# A helical minibinder against a Pleistophoridae RNA polymerase II subunit

A phenylalanine stands out at this site, set on a helix where a cluster of charged side chains meets a long hydrophobic surface. It belongs to the target, the fourth largest subunit of RNA polymerase II from Pleistophoridae, of which the sequence here may be one domain.

Target sequence: MVQNTSHPLTISEAFHHLASQRPRIIKKDVKFRTIFENTYNYCQQHTRVSSTSLMENLRTSLIELGLNEDEVAIVASLFPQSVDEVRLLVDSLGRLDEQTLIKVINKINSVS

Starting binder, 64 residues: SELERMIQDTKEDLGALFLLKGIGNDPVARIVLVEINPDYMQKVDDIIAEREARLARLEAELNS

Predicted complex (target, then binder):
Amino acid sequence: MVQNTSHPLTISEAFHHLASQRPRIIKKDVKFRTIFENTYNYCQQHTRVSSTSLMENLRTSLIELGLNEDEVAIVASLFPQSVDEVRLLVDSLGRLDEQTLIKVINKINSVS
Amino acid sequence: SELERMIQDTKEDLGALFLLKGIGNDPVARIVLVEINPDYMQKVDDIIAEREARLARLEAELNS
């Protein structure tokens, strides 16, 4: 869970926050700049959602489907592609019926 | 003032460092960032400690 928000961040949300800070931090001391850049590059390579507006819409839609904040962060970072994959990656989503989980998968794919 | 700018800059550094720490705790990121670089969390914590000490000194100076 990322401490800088009231909810856990997805990789895409983390990337966009890091991107906004990057111009300032590349001028910092070597230790800070290096660890920041390594993390930035990881997040850049793994982000699936191109804008914060799309990510906020995805988060809202997933919460409306019954996911809690932690479940949203996992699903919106990993983009599971089947009901079985969702249940394997997020045990707590076993409480949702298959029709709902299909809607989750469709929503994820609509923002990529 | 210059002192207030330095305080704000240090707070912004801490915000970014807390974001790095949170990413390192994430199960998805751990495989690449933490398991490949087991010093990741210690490196982030060391910089946090230095920035927190810096902030405390600056805030004490502001209030003196």
């Amino acid at each position: 869970m990322v401490q800088n928000t009231s909810h856990p961040l997805t990789i895409s949300e983390a990337f966009h926050h890091l991107a906004s800070q990057r111009p300032r931090i590349i001028k910092k001391d070597v230790k800070f700049r290096t660890i920041f850049e390594n993390t930035y590059n990881y997040c850049q390579q793994h982000t699936r959602v191109s804008s914060t507006s799309l990510m906020e819409n995805l988060r809202t839609s997933l919460i409306e489907l019954g996911l809690n904040e932690d479940e949203v962060a996992i699903v919106a970072s990993l983009f599971p592609q089947s009901v079985d994959e969702v249940r394997l990656l997020v045990d707590s989503l076993g409480r949702l019926d298959e029709q709902t989980l299909i809607k989750v998968i469709n929503k994820i794919n609509s923002v990529s | 003032s210059e002192l207030e700018r330095m305080i704000q800059d240090t707070k912004e550094d801490l915000g970014a460092l807390f974001l790095l720490k949170g990413i390192g705790n994430d199960p998805v990121a751990r495989i690449v960032l933490v398991e490949i670089n087991p010093d990741y969390m210690q490196k982030v914590d060391d910089i946090i400690a230095e920035r927190e000490a810096r902030l405390a000194r600056l805030e004490a100076e502001l209030n003196s």

Every structure and outcome here comes from computation, and nothing has been measured.

That phenylalanine is target F32, and binder D13, L17 and I47 all lie against it. The binder's first helix pairs acidic residues with target R24 and K28, then lays L19, L20 and I23 along the hydrophobic surface. Its second helix reaches target Y42 and L78, and its third runs past target D29, K31, I35 and T39.

Each variant is made from the template, meaning the best design so far, and is compared with it. Residues belong to the binder unless marked as the target's.

## Target F32 and the hydrophobic surface

D13S+I47L changes two neighbours of target F32. D13 also forms salt bridges with target R24 and K28, while I47, on the third helix, touches target K31. Predicted affinity is far lower. The binder can no longer be placed reliably, so there are no new contacts to read. Serine may be too small here, or leucine the wrong shape at 47.

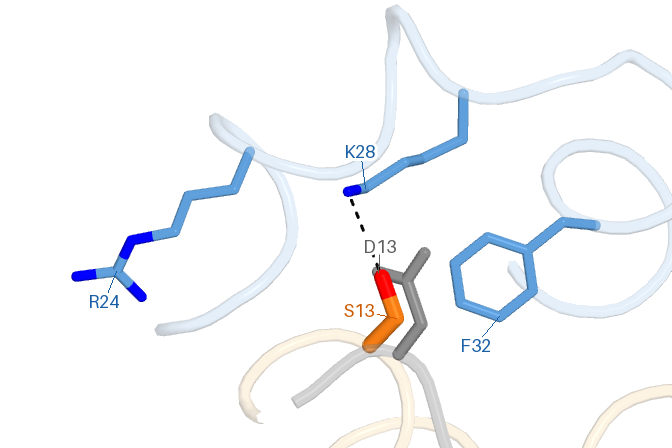
D13S beside target R24, K28 and F32, with the old side chain gray, the new one orange and target residues blue. In every panel, a dashed line is a polar contact in that particular model; the text follows the consensus of the predictions, so the two can differ.

In A16V+G22K+A29F, the first-helix residues A16 and G22 start out only grazing the target, and A29 on the second helix rests on target Y42. The variant scores above the starting design and becomes the template. The pose shifts: V16 fits against target Q21, I25, F32 and F36, and F29 against target I11, A14 and C43. K22 lies along target L9 and hydrogen-bonds to the backbone of target H7, while D26 and P27 engage the same loop. Larger side chains probably fill empty space, though no single mutation can take the credit.

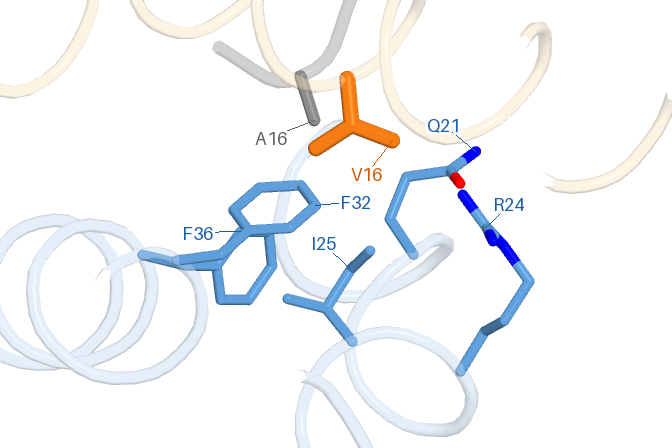
A16V among target Q21, R24, I25, F32 and F36.

L20F+F29L enlarges the leucine on target F36 and T39 and trims the ring on target I11, A14 and C43. The modelled interaction gets weaker. F20 adds target L18 and I35, but L29 gives up target A14 and C43, gaining a backbone hydrogen bond to target Y42, and K22 leaves the target loop. Moving the bulk may tilt the binder away from that end.

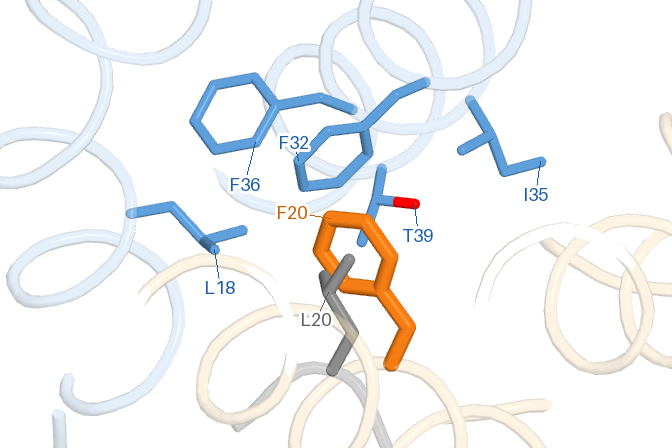
L20F with target L18, F32, I35, F36 and T39.

## The basic patch and the end of the second helix

D9Q+D26P replaces two aspartates, one paired with target R24 and K28, the other in a binder loop, touching target P8 and hydrogen-bonding to the backbone of target L9. Predicted affinity is about the same, and the template stays. Both new residues make only glancing contact, while K22 gains a hydrogen bond to the backbone of target T5, which may offset the losses.

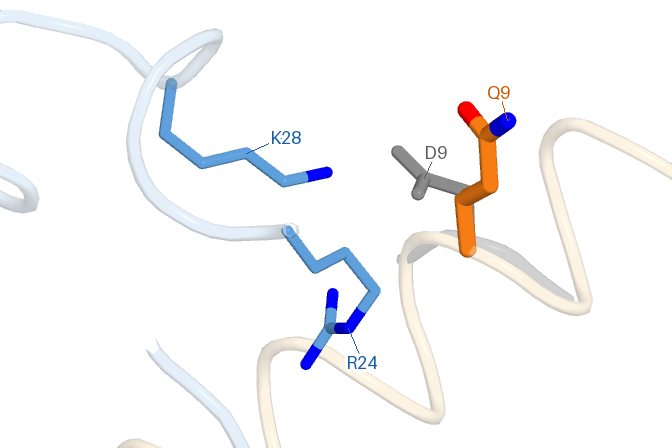
D9Q next to target R24 and K28.

E12K+I36G reverses a charge paired with target R24 and removes a second-helix side chain lying on target Y42. The variant scores level with the template and is not kept. K12 loses the salt bridge but lies against target R24 and retains the backbone hydrogen bond to it. G36 makes no lasting contact, so neither original side chain seems essential.

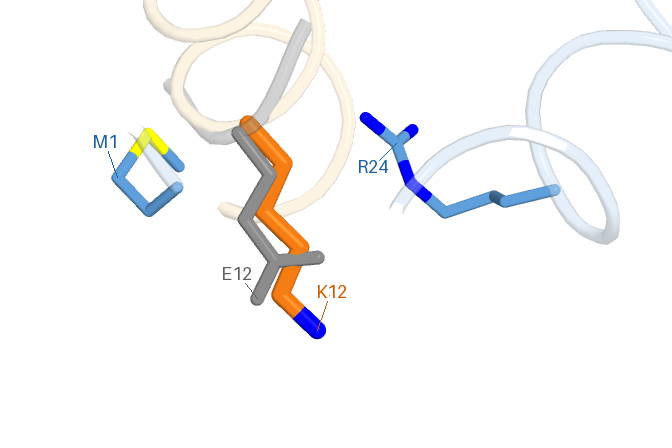
E12K with target M1 and R24.

V34G+N37D alters a second-helix valine with no regular target partner and a loop asparagine that brushes target I35 and N38. The pair is expected to help, and both mutations enter the template. D37 settles on target I35, E35 on target Y42 and I36 on target T39. G34 still stays clear of the target, but its flexibility may let the end of the helix sit closer.

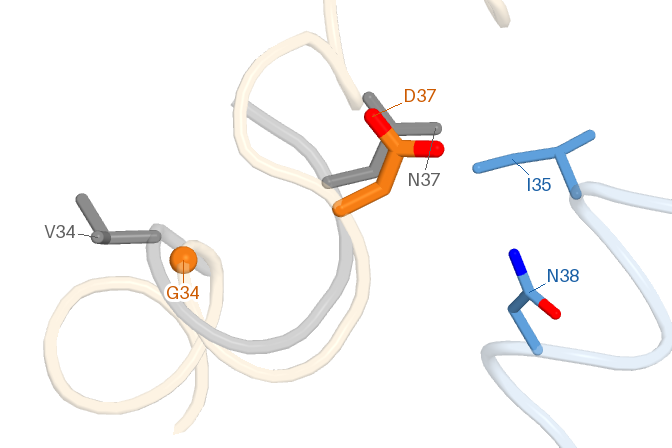
N37D and V34G, shown with target I35 and N38.

D37R+Y40W changes two residues on target I35, of which Y40, on the third helix, also meets target T39. The modelled interaction is essentially unchanged, as is the template. R37 drifts out of contact, W40 keeps the tyrosine's partners, and K43 picks up target I35. Either aromatic ring appears able to cover this spot.

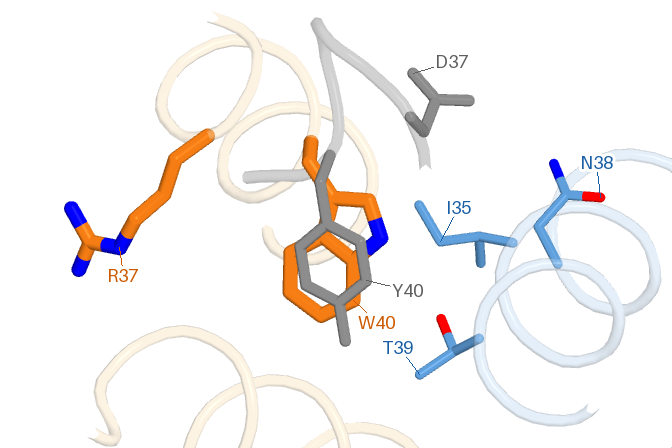
Y40W and D37R near target I35, N38 and T39.

## Around target H17 and the N-terminal segment

In L19F+I36G+A53E, the original L19 touches target H17, I36 spans target N38, T39 and Y42, and A53 lies outside the interface on the third helix. The variant scores far below the template. F19 spreads over target L9, A14, H17 and L18, but G36 makes no stable contact and D26 releases target P8 and L9. Since I36G was tolerated in an earlier template, crowding by the ring is a plausible cause, though it is not isolated.

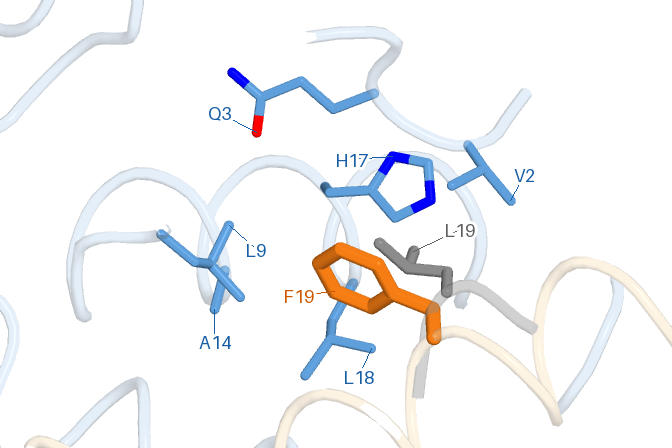
L19F among target V2, Q3, L9, A14, H17 and L18.

K22R+I36V makes conservative changes to the lysine on target L9 and the isoleucine on target N38, T39 and Y42. Predicted affinity is lower. R22 keeps target L9 and hydrogen-bonds to the backbone of target H7, whereas V36 loses contact along with E35 and D37. The contacts do not settle which mutation carries the cost.

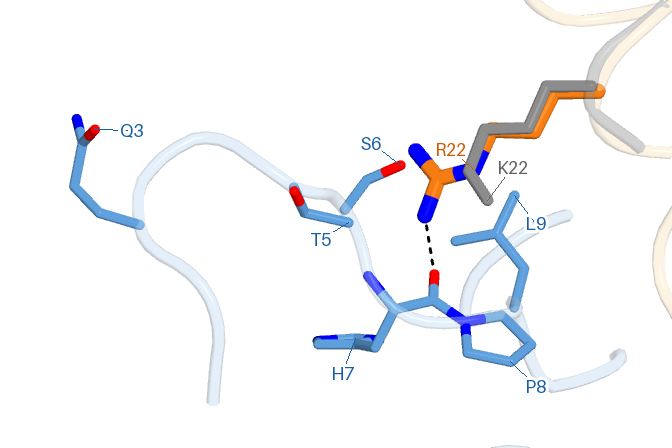
K22R beside target Q3, T5, S6, H7, P8 and L9.

D13K+G15F reverses the charge facing target R24, K28 and F32, and puts a ring on a first-helix glycine that skims target V2. It is expected to make little difference and is not carried forward. K13 lies on target I26 and F32, and F15 reaches target M1, V2 and Q21. Positions 9 and 13 both lose their salt bridges, so either these matter little or the new packing compensates.

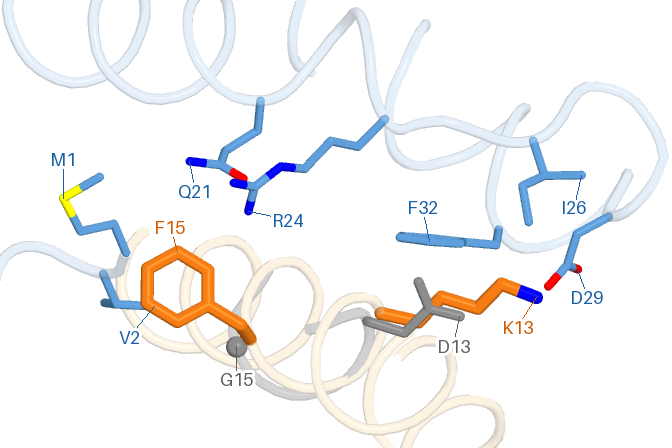
D13K and G15F with target M1, V2, Q21, R24, I26 and F32.

L19F+E35D enlarges the leucine on target H17 and shortens the second-helix glutamate on target Y42. Together they are expected to hurt. F19 adds target M1, L9, A14 and L18, while D35 falls out of contact. D26 again lets go of the target loop and P27 loses target P8, suggesting that the ring gains its contacts at its neighbours' expense.

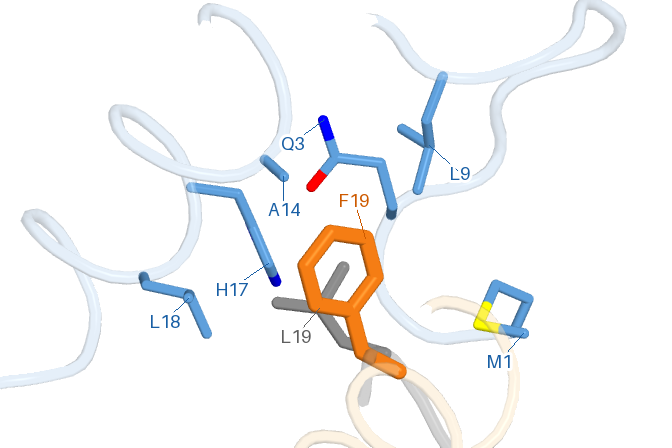
L19F with target M1, Q3, L9, A14, H17 and L18.

L19F+K22Q+Y40W changes the residues on target H17, on target L9, and on target I35 and T39, respectively. The modelled interaction weakens. W40 keeps its partners and hydrogen-bonds to target T39, and F19 adds target L9 and L18. However, Q22 disengages, L20 loses target F36 and I23 loses target L18. Phenylalanine at 19 is common to three setbacks, which suggests it is too bulky.

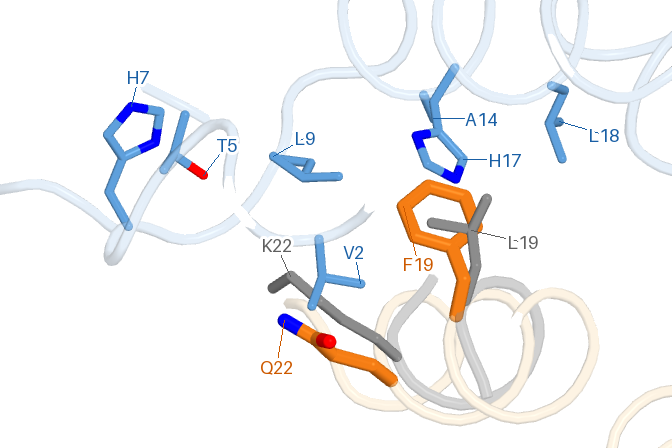
L19F and K22Q near target H7, L9, A14, H17 and L18.

## Along the target helix from K31 to Y42

L14I+I36L+R51Y involves a first-helix leucine off the interface, the isoleucine on target N38, T39 and Y42, and a third-helix arginine paired with target D29. Predicted affinity holds about steady, so the template stands. I14 remains out of contact and L36 keeps target T39 and Y42. Y51 hydrogen-bonds to target D29 and leans on target F32, which, with a new salt bridge from E50 to target K31, may replace the lost ion pair.

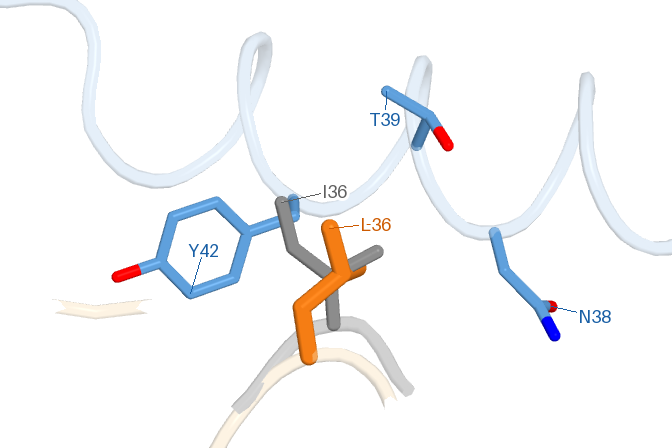
I36L against target N38, T39 and Y42.

I36P+D37E changes that same isoleucine and lengthens the loop aspartate on target I35. This variant scores below the template. Locally little is lost, as P36 touches target T39 and Y42 and E37 adds a hydrogen bond to target N38. Farther off, D26 and P27 lose target P8, and P27 loses target D70. Proline may distort the second helix enough to move its other end.

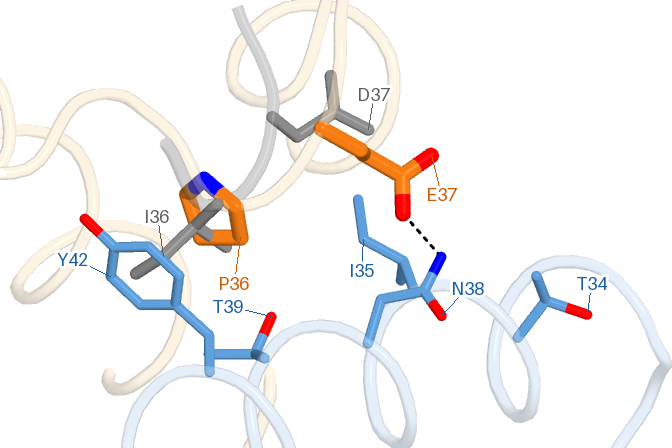
I36P and D37E with target T34, I35, N38, T39 and Y42.

D13F+L17F+I47L replaces three residues on target F32, including the aspartate paired with target R24 and K28 and the isoleucine touching target K31. Predicted affinity drops. All three still reach target F32, and F13 adds target I25, but the salt bridges at 13 vanish and L47 loses target K31. Two added rings may crowd the site, although I47L, present in an earlier setback too, could also be responsible.

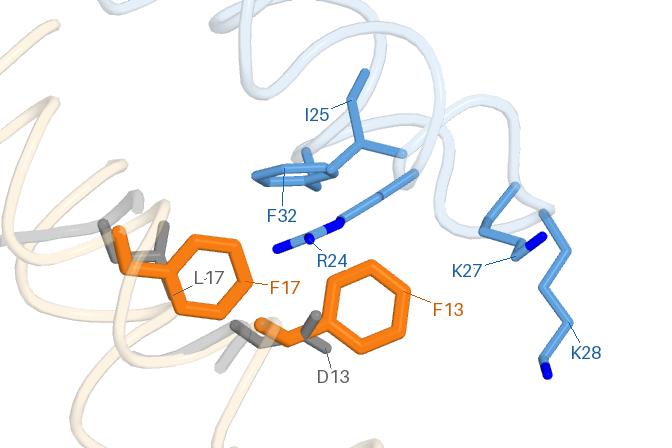
D13F and L17F around target R24, I25, K27, K28 and F32.

## The first helix and the loop after it

L19N+I47W puts a polar residue in place of the leucine on target H17 and a large ring in place of the isoleucine on target K31 and F32. The modelled interaction gets much weaker. N19 turns to hydrogen-bond with target Q21, W47 adds target I35, and D9, E12 and D13 each lose a bond to target R24. Lost hydrophobic cover at 19 or extra bulk at 47 could be displacing the first helix.

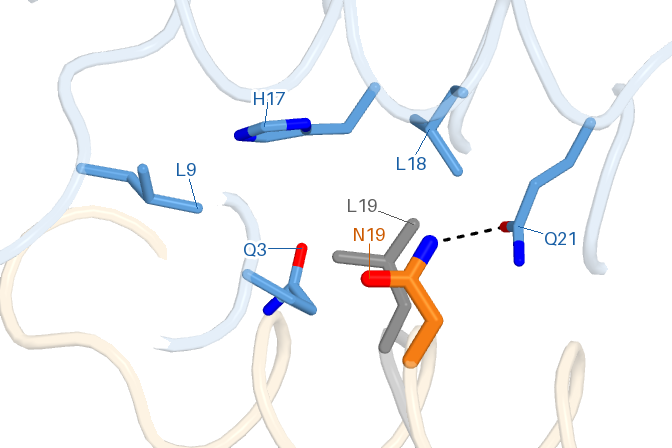
L19N among target Q3, L9, H17, L18 and Q21.

D9E+D13E lengthens both aspartates that pair with target R24 and K28. It scores about even with the template and is set aside. Both glutamates keep a salt bridge to target K28 alone, and E13 still covers target F32. The exact pairing at this patch seems unimportant, perhaps because water competes for these charges.

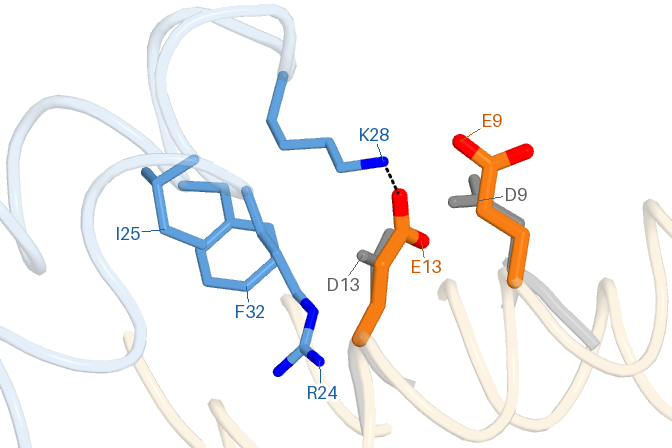
D13E and D9E beside target R24, I25, K28 and F32.

D26S+I36S places serines at the loop position on target P8 and L9 and the helix position on target N38, T39 and Y42. Predicted affinity is higher, and this becomes the template. S26 keeps the hydrogen bond to the backbone of target L9, while S36, E35 and D37 come away from the target. Meanwhile L19 gains target L18, I23 gains target T39, and K22 bonds to the backbone of target T5. The smaller side chains may let the first helix seat better, but their effects cannot be separated.

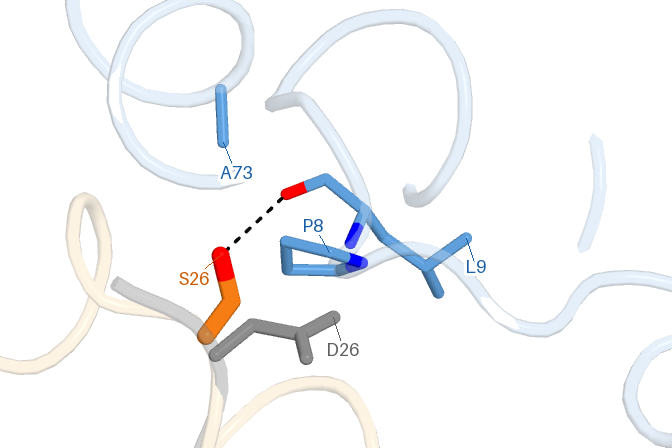
D26S with target P8, L9 and A73.

## The whole interface

The best design carries A16V+G22K+D26S+A29F+V34G+I36S+N37D. Its predicted affinity is far higher than that of the starting design, and its interface is modelled with confidence.

Final sequence: SELERMIQDTKEDLGVLFLLKKIGNSPVFRIVLGESDPDYMQKVDDIIAEREARLARLEAELNS

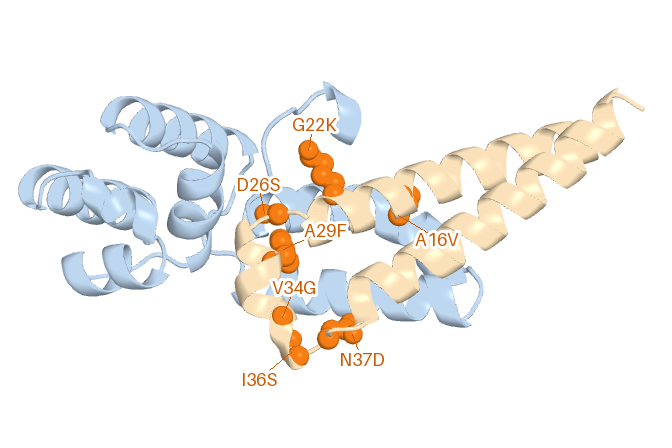
The final complex, with the target pale blue, the binder pale orange and side chains that differ from the start as orange spheres.

The predictions favor a closely fitted hydrophobic stripe on the first helix. V16 and L17 cover target F32, L19 lies on target H17 and L18, L20 on target F36 and T39, and I23 on target A14, L18 and T39. The second helix extends this with P27, V28 and I31 around target I74, V32 on target Y42, and an aromatic ring at 29 against target I11, A14 and C43. On the third helix, an aromatic residue at 40 and isoleucine at 47 complete the surface.

At the target's N-terminal loop, the models favor side chains that hydrogen-bond to backbone, here lysine at 22 and serine at 26. Acidic residues at 9, 12 and 13 complement target R24 and K28, but individual salt bridges appear negotiable, and position 36 needs no large side chain.

The predictions argue most consistently against replacing L19 with an aromatic or small polar residue. Replacing K22 or I47, swapping the leucine at 20 with the ring at 29, and placing proline at 36 also accompany lower predicted affinity, always in variants with several mutations. Overall, the models favor side chains that fit without pulling their neighbours off the target.